Student: The target is a helicase associated domain-containing protein from Streptomycetaceae.

Target sequence: MAAKQAAEAEPAVSRVNRFAQGLAALAAFVEQHGHPRVPRPHKQPLETVEVGPGGEDVASVSHFALGTWLNNQKSRRAKLTVGQLTQLAEHGVDWA

Starting nanobody: EVQLVESGGGLVQPGGSLTLSCAASGSILRFDAMAWYRQAPGKKRELVAGITRRGYTFYMDSVKGRFTISRDNAKNSVYLQMNSLRAEDTAVYYCAAHRLNSVNGPVIEEYWGQGTLVTVSS

The two are predicted to dock like this:
Amino acid sequence: MAAKQAAEAEPAVSRVNRFAQGLAALAAFVEQHGHPRVPRPHKQPLETVEVGPGGEDVASVSHFALGTWLNNQKSRRAKLTVGQLTQLAEHGVDWA
Amino acid sequence: EVQLVESGGGLVQPGGSLTLSCAASGSILRFDAMAWYRQAPGKKRELVAGITRRGYTFYMDSVKGRFTISRDNAKNSVYLQMNSLRAEDTAVYYCAAHRLNSVNGPVIEEYWGQGTLVTVSS
């Protein structure tokens, strides 16, 4: 009984990781462009570095759908926590 | 520990203005956000406006363009200028201070005032 309840807590960690990825993509966009006005179709390149099979660093690039993600955050802003709103605002997101 | 004391509430006619103040007993610079919330009778407390340490602001849609949050770090104070008030703005308004975990974090420390009543009525 207790093991089933512990296993069901994992979705919150996955949601936190997705929001953190969105914030990282937004930060990269703002650094590159000087503003947070992300076009809806924009996909932000994100470089990740992992340890490869031989122990060397291996870089890979993924693309985060930043424009749609940010638009979704705006449309669901009533459900965002004050912490999430604070972090978005720190990048200059114009919801004021 | 920080104490927050709100003031400036009262009775006002629709279309009128009020300025709410929130005086802190200590520095507000250590908080990632200062915010105003409100709670109308029978409803959940809801975020109204927030201001970050760097001065960026955010607002609920129903107050955007009518309310302005600001801060004065030297006076350890936060303000909410409320213009074009409507009956639906009637609520107890609370000031809050939030410190966040550093990585996409939840609120890890927060303080709340006792509230100040705003009544908008003809």

Tutor: All structures and shifts in binding here are predictions, not measurements.

Student: The first design is A33F/Y59T/H98F/G105Y. Beforehand, binder Ala33 rests on target Thr86, Tyr59's backbone hydrogen-bonds to target Arg77, His98 meets target Val82, and Gly105 grazes target Gly83 and Gln87. What happens?

Tutor: It comes out ahead in the prediction and becomes the incumbent, the design that further changes build on. In CDR1, Phe33 covers target Val82 and Leu85. In CDR3, Phe98 stays on Val82, while Tyr105 lies along the target helix at Gly83, Thr86, Gln87 and Glu90, hydrogen-bonding to the last.

The pose shifts: in CDR2, Thr52 leaves target Thr86 and Glu90, Tyr56 and Thr57 reach target Asp94, and Thr57 and Thr59 pair backbone to backbone with target Trp95. Better helix coverage and this pairing probably help, though no single change can take the credit.

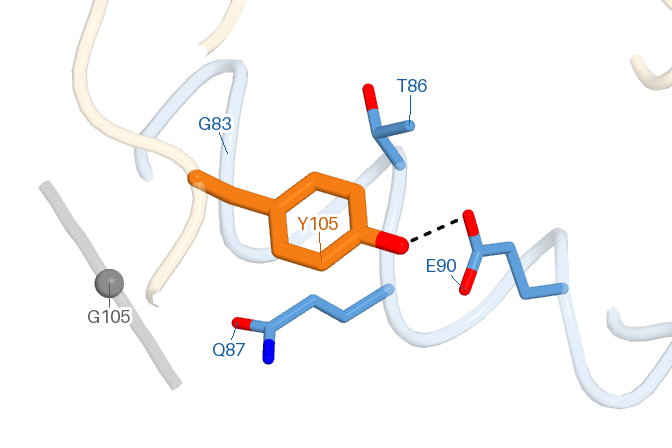
G105Y with target Gly83, Thr86, Gln87 and Glu90, showing the old side chain in gray, the new in orange and target residues in blue. Dashes in these pictures mark polar contacts in a single prediction; a bond that most other predictions lack is treated as absent in the text.

Student: What about N104T, in CDR3? Asn104 only brushes target Gln87.

Tutor: The prediction puts it about level, so the incumbent stays. Thr104 makes no lasting contact, suggesting that this position contributes little.

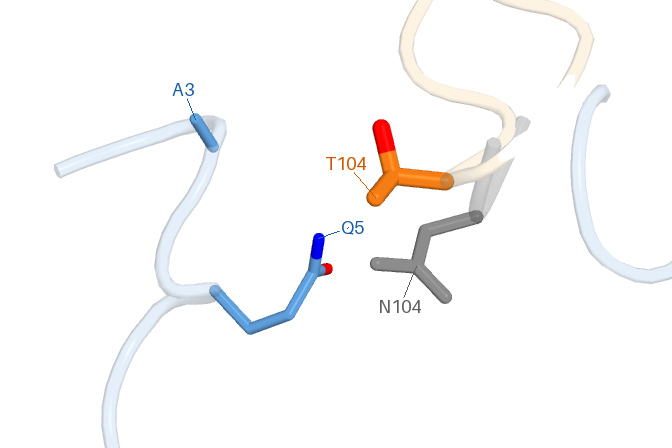
N104T with target Ala3 and Gln5.

Student: And L29S/F33L/T52S/T59Y? Binder Leu29 has no stable contact, Phe33 covers target Val82 and Leu85, Thr52 meets target Ala89, and Thr59's backbone bonds to target Arg77 and Trp95.

Tutor: This design comes out far behind and is dropped. No reliable pose emerges. Shrinking Phe33 may uncover a hydrophobic patch, but the changes' effects cannot be separated.

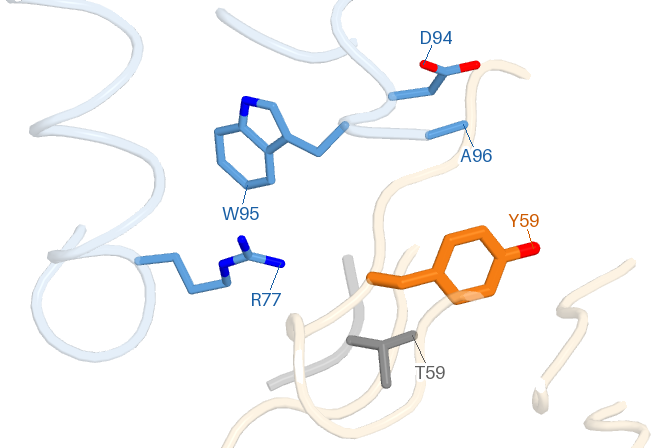
T59Y with target Arg77, Asp94, Trp95 and Ala96.

Student: How does G55L fare? Gly55, in CDR2, just grazes target Asp94.

Tutor: It falls far behind in the prediction, without a trustworthy pose. So faint a contact doesn't explain that. Glycine allows backbone angles that leucine disfavors, so the loop may need it to turn.

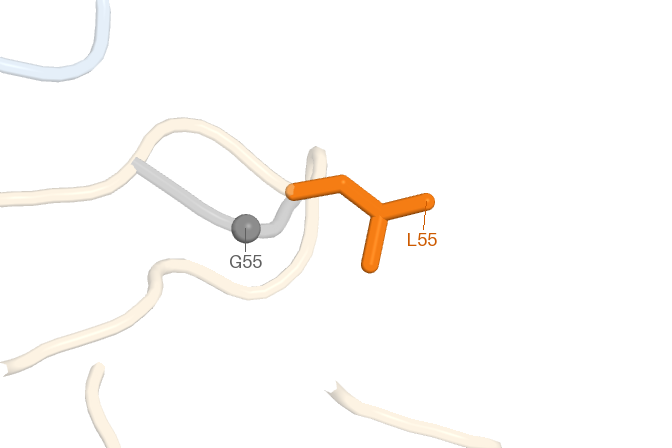
G55L, with no target residue near enough to draw.

Student: Next door, binder Tyr56 lies against target Ala89, Gly92 and Asp94. What does Y56W do?

Tutor: It lands far behind, so tyrosine stays. The binder cannot be placed with confidence. Tryptophan's double ring may be too bulky for this spot, where the target's helix gives way to a loop.

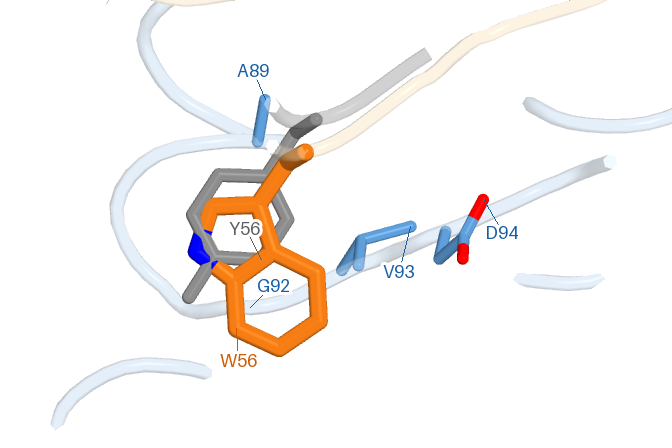
Y56W with target Ala89, Gly92, Val93 and Asp94.

Student: In CDR3, Leu100 sits on target Val82 and Thr86. What of L100F?

Tutor: The prediction leaves it far behind the incumbent, with its pose uncertain. Both side chains are hydrophobic, so shape is the likelier problem: a rigid ring may not fit where leucine does.

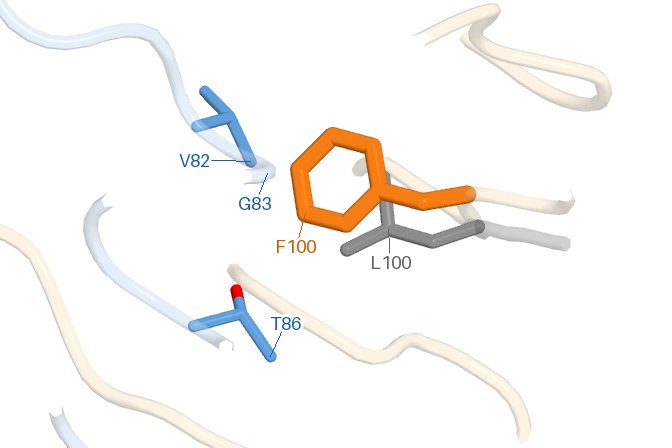
L100F, laid onto the earlier design's pose, with target Val82, Gly83 and Thr86.

Student: What about T52S alone? Binder Thr52 rests against target Ala89.

Tutor: That comes out ahead and is the new incumbent. Ser52 hardly reaches Ala89, while binder Tyr56 gains target Val93 and Leu100 loses target Thr86. Removing a methyl group may let CDR2 settle against the target's loop. This same change was in a losing combination, which shows how little a group's outcome says about each member.

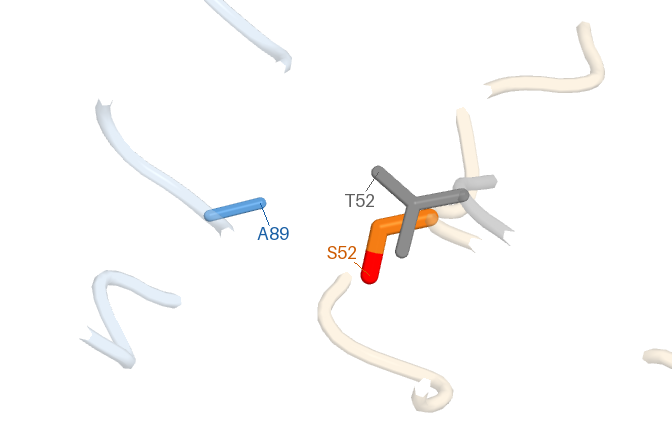
T52S with target Ala89.

Student: Phe58, in CDR2, nestles among target Leu85, Ala89, Val93 and Trp95. How does F58T do?

Tutor: It comes out far behind in the prediction. Of those partners Thr58 keeps only Trp95. Binder Tyr56 also loses target Val93, and Thr57 its backbone bond to target Asp94, although Leu100 regains target Thr86. Threonine is probably too small and polar to fill this hydrophobic pocket.

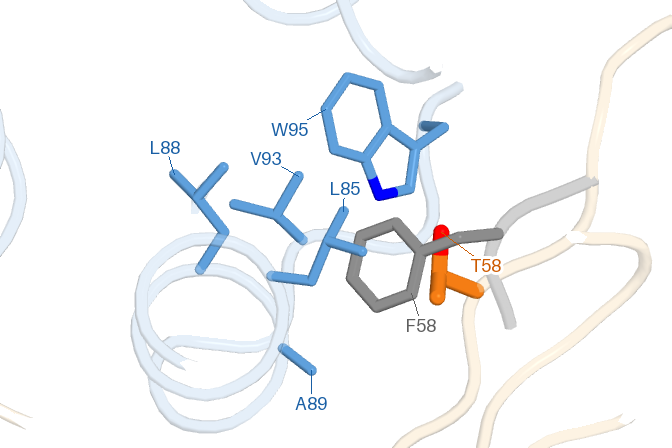
F58T with target Leu85, Leu88, Ala89, Val93 and Trp95.

Student: And F58Y, which adds a hydroxyl to the ring in that same pocket?

Tutor: Also far behind, so Phe58 remains. Tyr58 holds only target Leu85, binder Tyr56 loses target Val93, and Tyr105 no longer bonds to target Glu90. The pocket likely offers the hydroxyl neither room nor a hydrogen-bond partner.

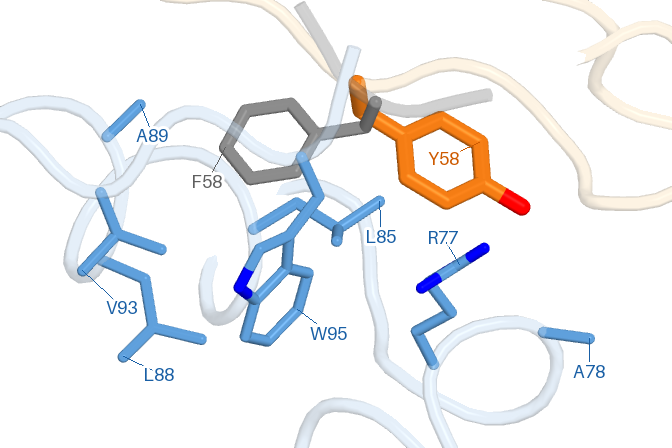
F58Y with target residues including Leu85, Ala89, Val93 and Trp95.

Student: Pro106, in CDR3, has no persistent contact with the target. What happens with P106E?

Tutor: The design moves ahead in the prediction and takes over as incumbent. Glu106 has no persistent contact either, though binder Leu100 regains target Thr86. The contacts don't clearly explain the gain; replacing a rigid proline might let the loop sit more comfortably.

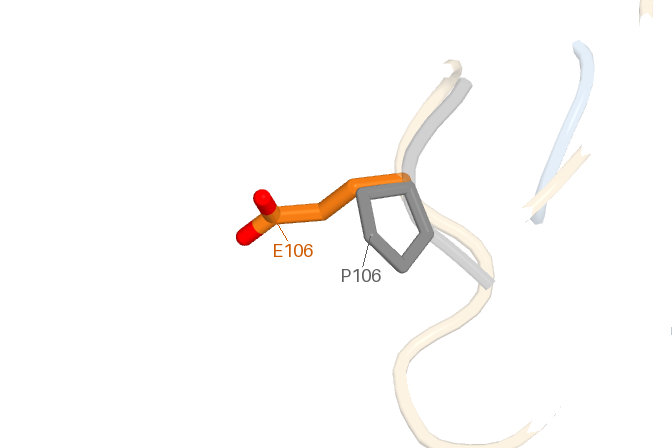
P106E, with no target residue close enough to show.

Student: Next is F33Y/S52G/T57L/F58L. Binder Phe33 covers target Val82 and Leu85, Ser52 skims target Ala89, and Thr57 hydrogen-bonds to target Asp94 and Trp95. Phe58 fills its pocket, which now includes target Leu88.

Tutor: It trails the incumbent by a wide margin and yields no dependable pose. Leucine can supply neither Thr57's hydroxyl nor Phe58's ring, which plausibly hurts, but any of the changes could contribute.

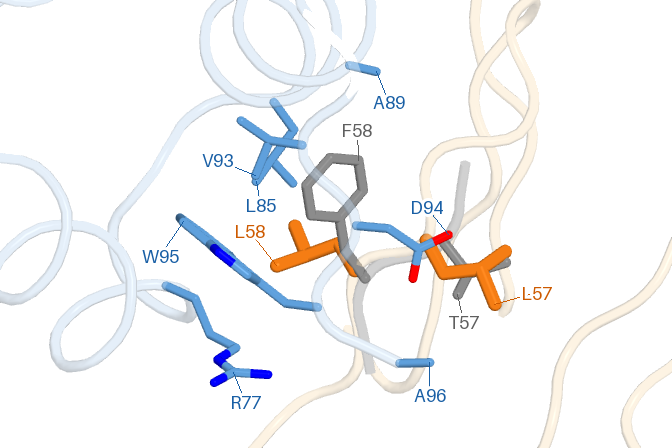
F58L/T57L, laid onto the earlier design's pose, with target residues including Leu85, Ala89, Asp94 and Trp95.

Student: What about F33L/Y56N/T59Y/Y105G? Binder Phe33 and Tyr105 cover the target helix, Tyr56 touches target Ala89 and Gly92 through Asp94, and Thr59 meets target Arg77, Trp95 and Ala96.

Tutor: It comes out far behind and is discarded. Leu33 keeps only target Val82, Asn56 sits on target Ala89 and Glu90, and Tyr59 and Gly105 make only glancing contact. The pose shifts, and binder Thr57 loses its hydrogen bonds, though Lys64 gains a salt bridge to target Asp94. Loosening the hold on helix and loop together is the likely cost.

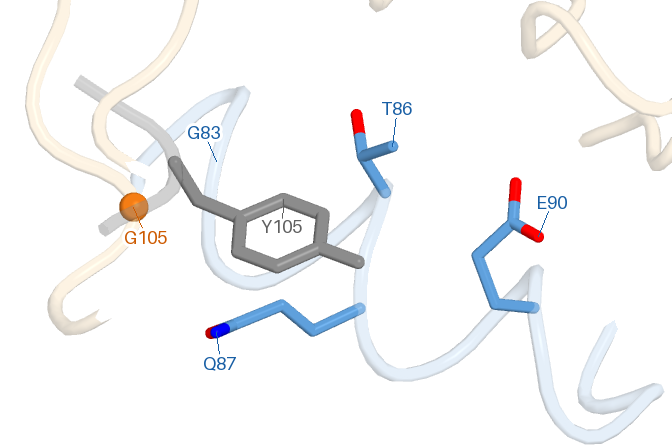
Y105G with target Gly83, Thr86, Gln87 and Glu90.

Student: How about Y56Q, replacing the ring that lies on target Ala89, Gly92, Val93 and Asp94?

Tutor: The two designs are roughly even in the prediction, and the incumbent stands. Gln56 reaches the same residues, so an aromatic ring seems unnecessary here.

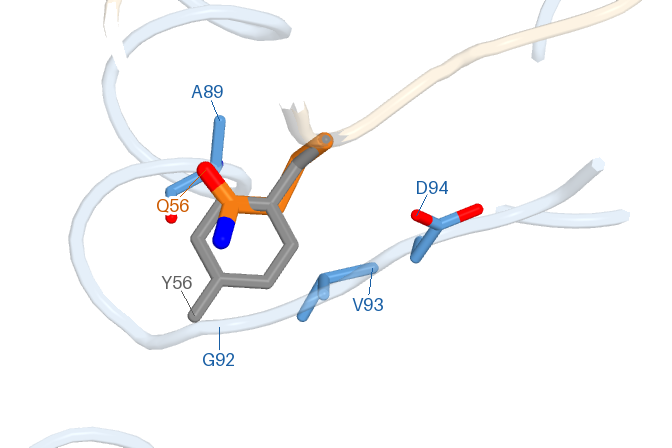
Y56Q with target Ala89, Gly92, Val93 and Asp94.

Student: And D32T/F33V/T57M/F58V? Binder Asp32 brushes target Thr86, Phe33 covers target Val82 and Leu85, Thr57 bonds to target Asp94 and Trp95, and Phe58 occupies the pocket.

Tutor: That one ends up far behind. The binder adopts a different pose, with Val33 on target Val82 and Thr86, Val58 on target Leu85 and Thr86, and its Thr32 and Met57 scarcely in contact. Smaller hydrophobic groups and the missing hydroxyl may together fail to hold the earlier arrangement.

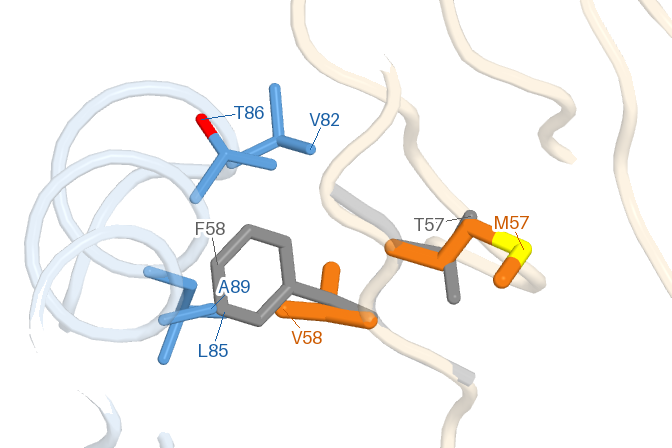
F58V/T57M, with the old binder laid onto the new pose, beside target Val82, Leu85, Thr86 and Ala89.

Student: What does F58K do? Binder Phe58 contacts target Leu85, Leu88, Ala89, Val93 and Trp95.

Tutor: It comes out far behind in the prediction, with no convincing placement. Burying a charge among nonpolar side chains is costly, which probably adds to the loss of the ring.

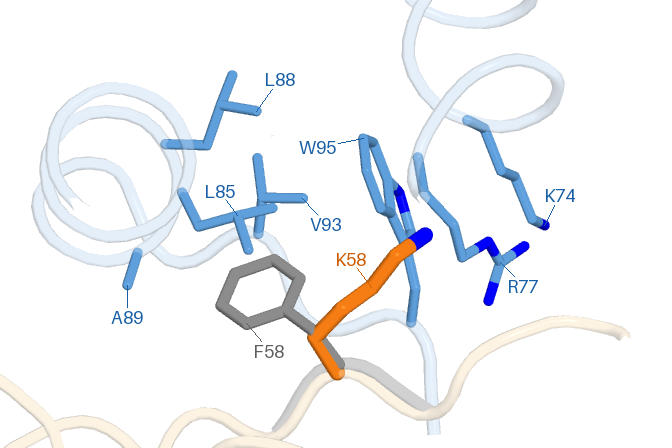
F58K, laid onto the earlier design's pose, with target residues including Leu85, Leu88, Val93 and Trp95.

Student: And Y56N by itself, at the position touching target Ala89 and Gly92 through Asp94?

Tutor: It is about level, so Tyr56 is kept. Asn56 still meets target Ala89 and hydrogen-bonds to the backbone of target Gly92 and Val93. Those bonds may make up for reduced packing.

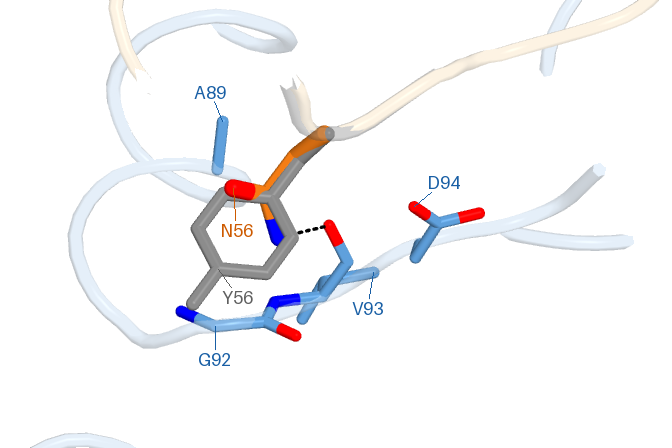
Y56N with target Ala89, Gly92, Val93 and Asp94.

Student: Binder Tyr105 spans target Gly83, Thr86, Gln87 and Glu90, and hydrogen-bonds to Glu90. How does Y105H fare?

Tutor: It comes out behind and is not adopted. His105 retains only target Gln87, and binder Leu100 loses target Val82. Histidine is probably too short to cover that stretch of helix and reach the glutamate.

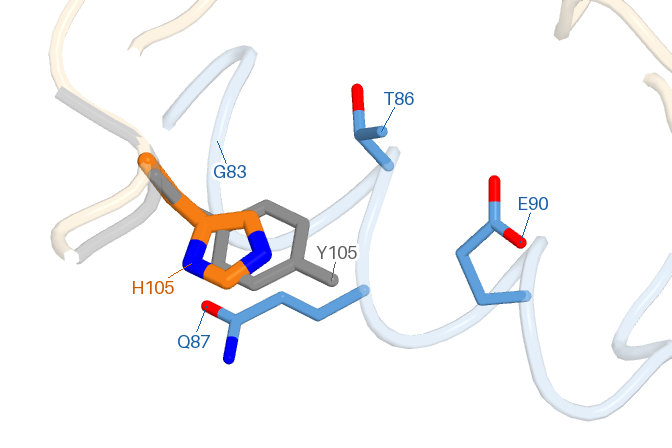
Y105H with target Gly83, Thr86, Gln87 and Glu90.

Student: What about Y56F, taking the hydroxyl off the ring beside target Ala89, Gly92, Val93 and Asp94?

Tutor: The prediction is essentially a tie, and the incumbent holds. Phe56 keeps all those contacts except Val93, so the hydroxyl appears dispensable.

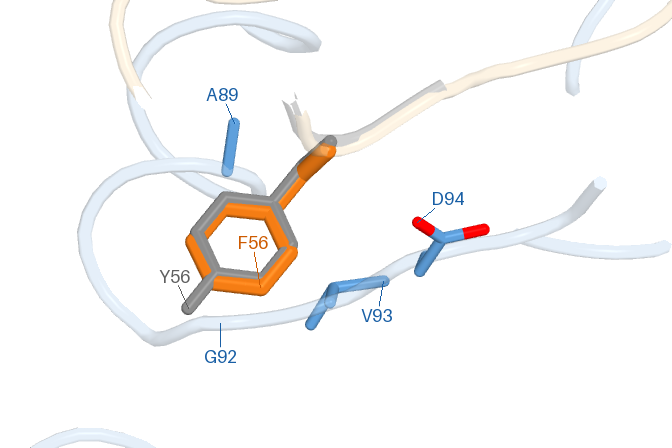
Y56F with target Ala89, Gly92, Val93 and Asp94.

Student: Which design is best overall?

Tutor: The one carrying A33F/T52S/Y59T/H98F/G105Y/P106E. It comes out far ahead of the start in the prediction, with a confidently modelled interface.

Final sequence: EVQLVESGGGLVQPGGSLTLSCAASGSILRFDFMAWYRQAPGKKRELVAGISRRGYTFTMDSVKGRFTISRDNAKNSVYLQMNSLRAEDTAVYYCAAFRLNSVNYEVIEEYWGQGTLVTVSS

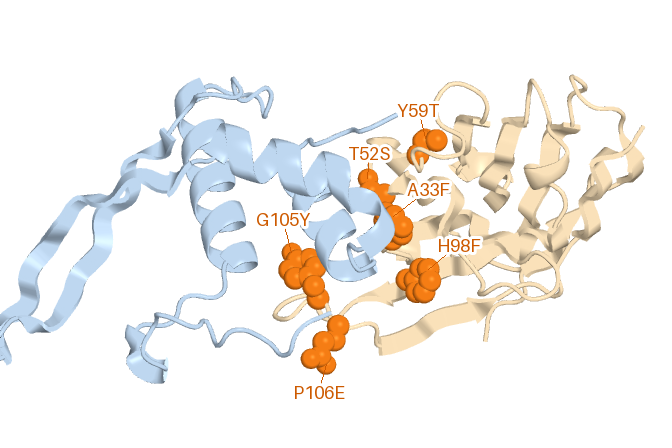
The whole final complex, with the target pale blue, the binder pale orange and side chains that differ from the start as orange spheres.

Student: So what does this target want from a binder?

Tutor: The predictions favor a binder that grips both the target helix from Val82 to Glu90 and the loop after it. Binder Phe58 is central, filling the hydrophobic pocket between them, where threonine, tyrosine and lysine all do far worse. Tyr105 covers the helix and bonds to target Glu90, which histidine fails to match. Binder Phe33, Phe98 and Leu100 gather around target Val82, though neither of those phenylalanines is tested alone.

On the loop, the favored designs pair the backbones of binder Thr57 and Thr59 with target Trp95, and Thr57 also bonds to target Asp94. Nearby, binder Asp61 forms a salt bridge with target Arg77.

Elsewhere in the binder, the predictions prefer serine to threonine at 52, glycine to leucine at 55, and glutamate to proline at 106. Position 56 accepts tyrosine, phenylalanine, glutamine or asparagine about equally. They argue against extra bulk, as in Trp56 or Phe100, and against any polar or charged group in the pocket that Phe58 fills.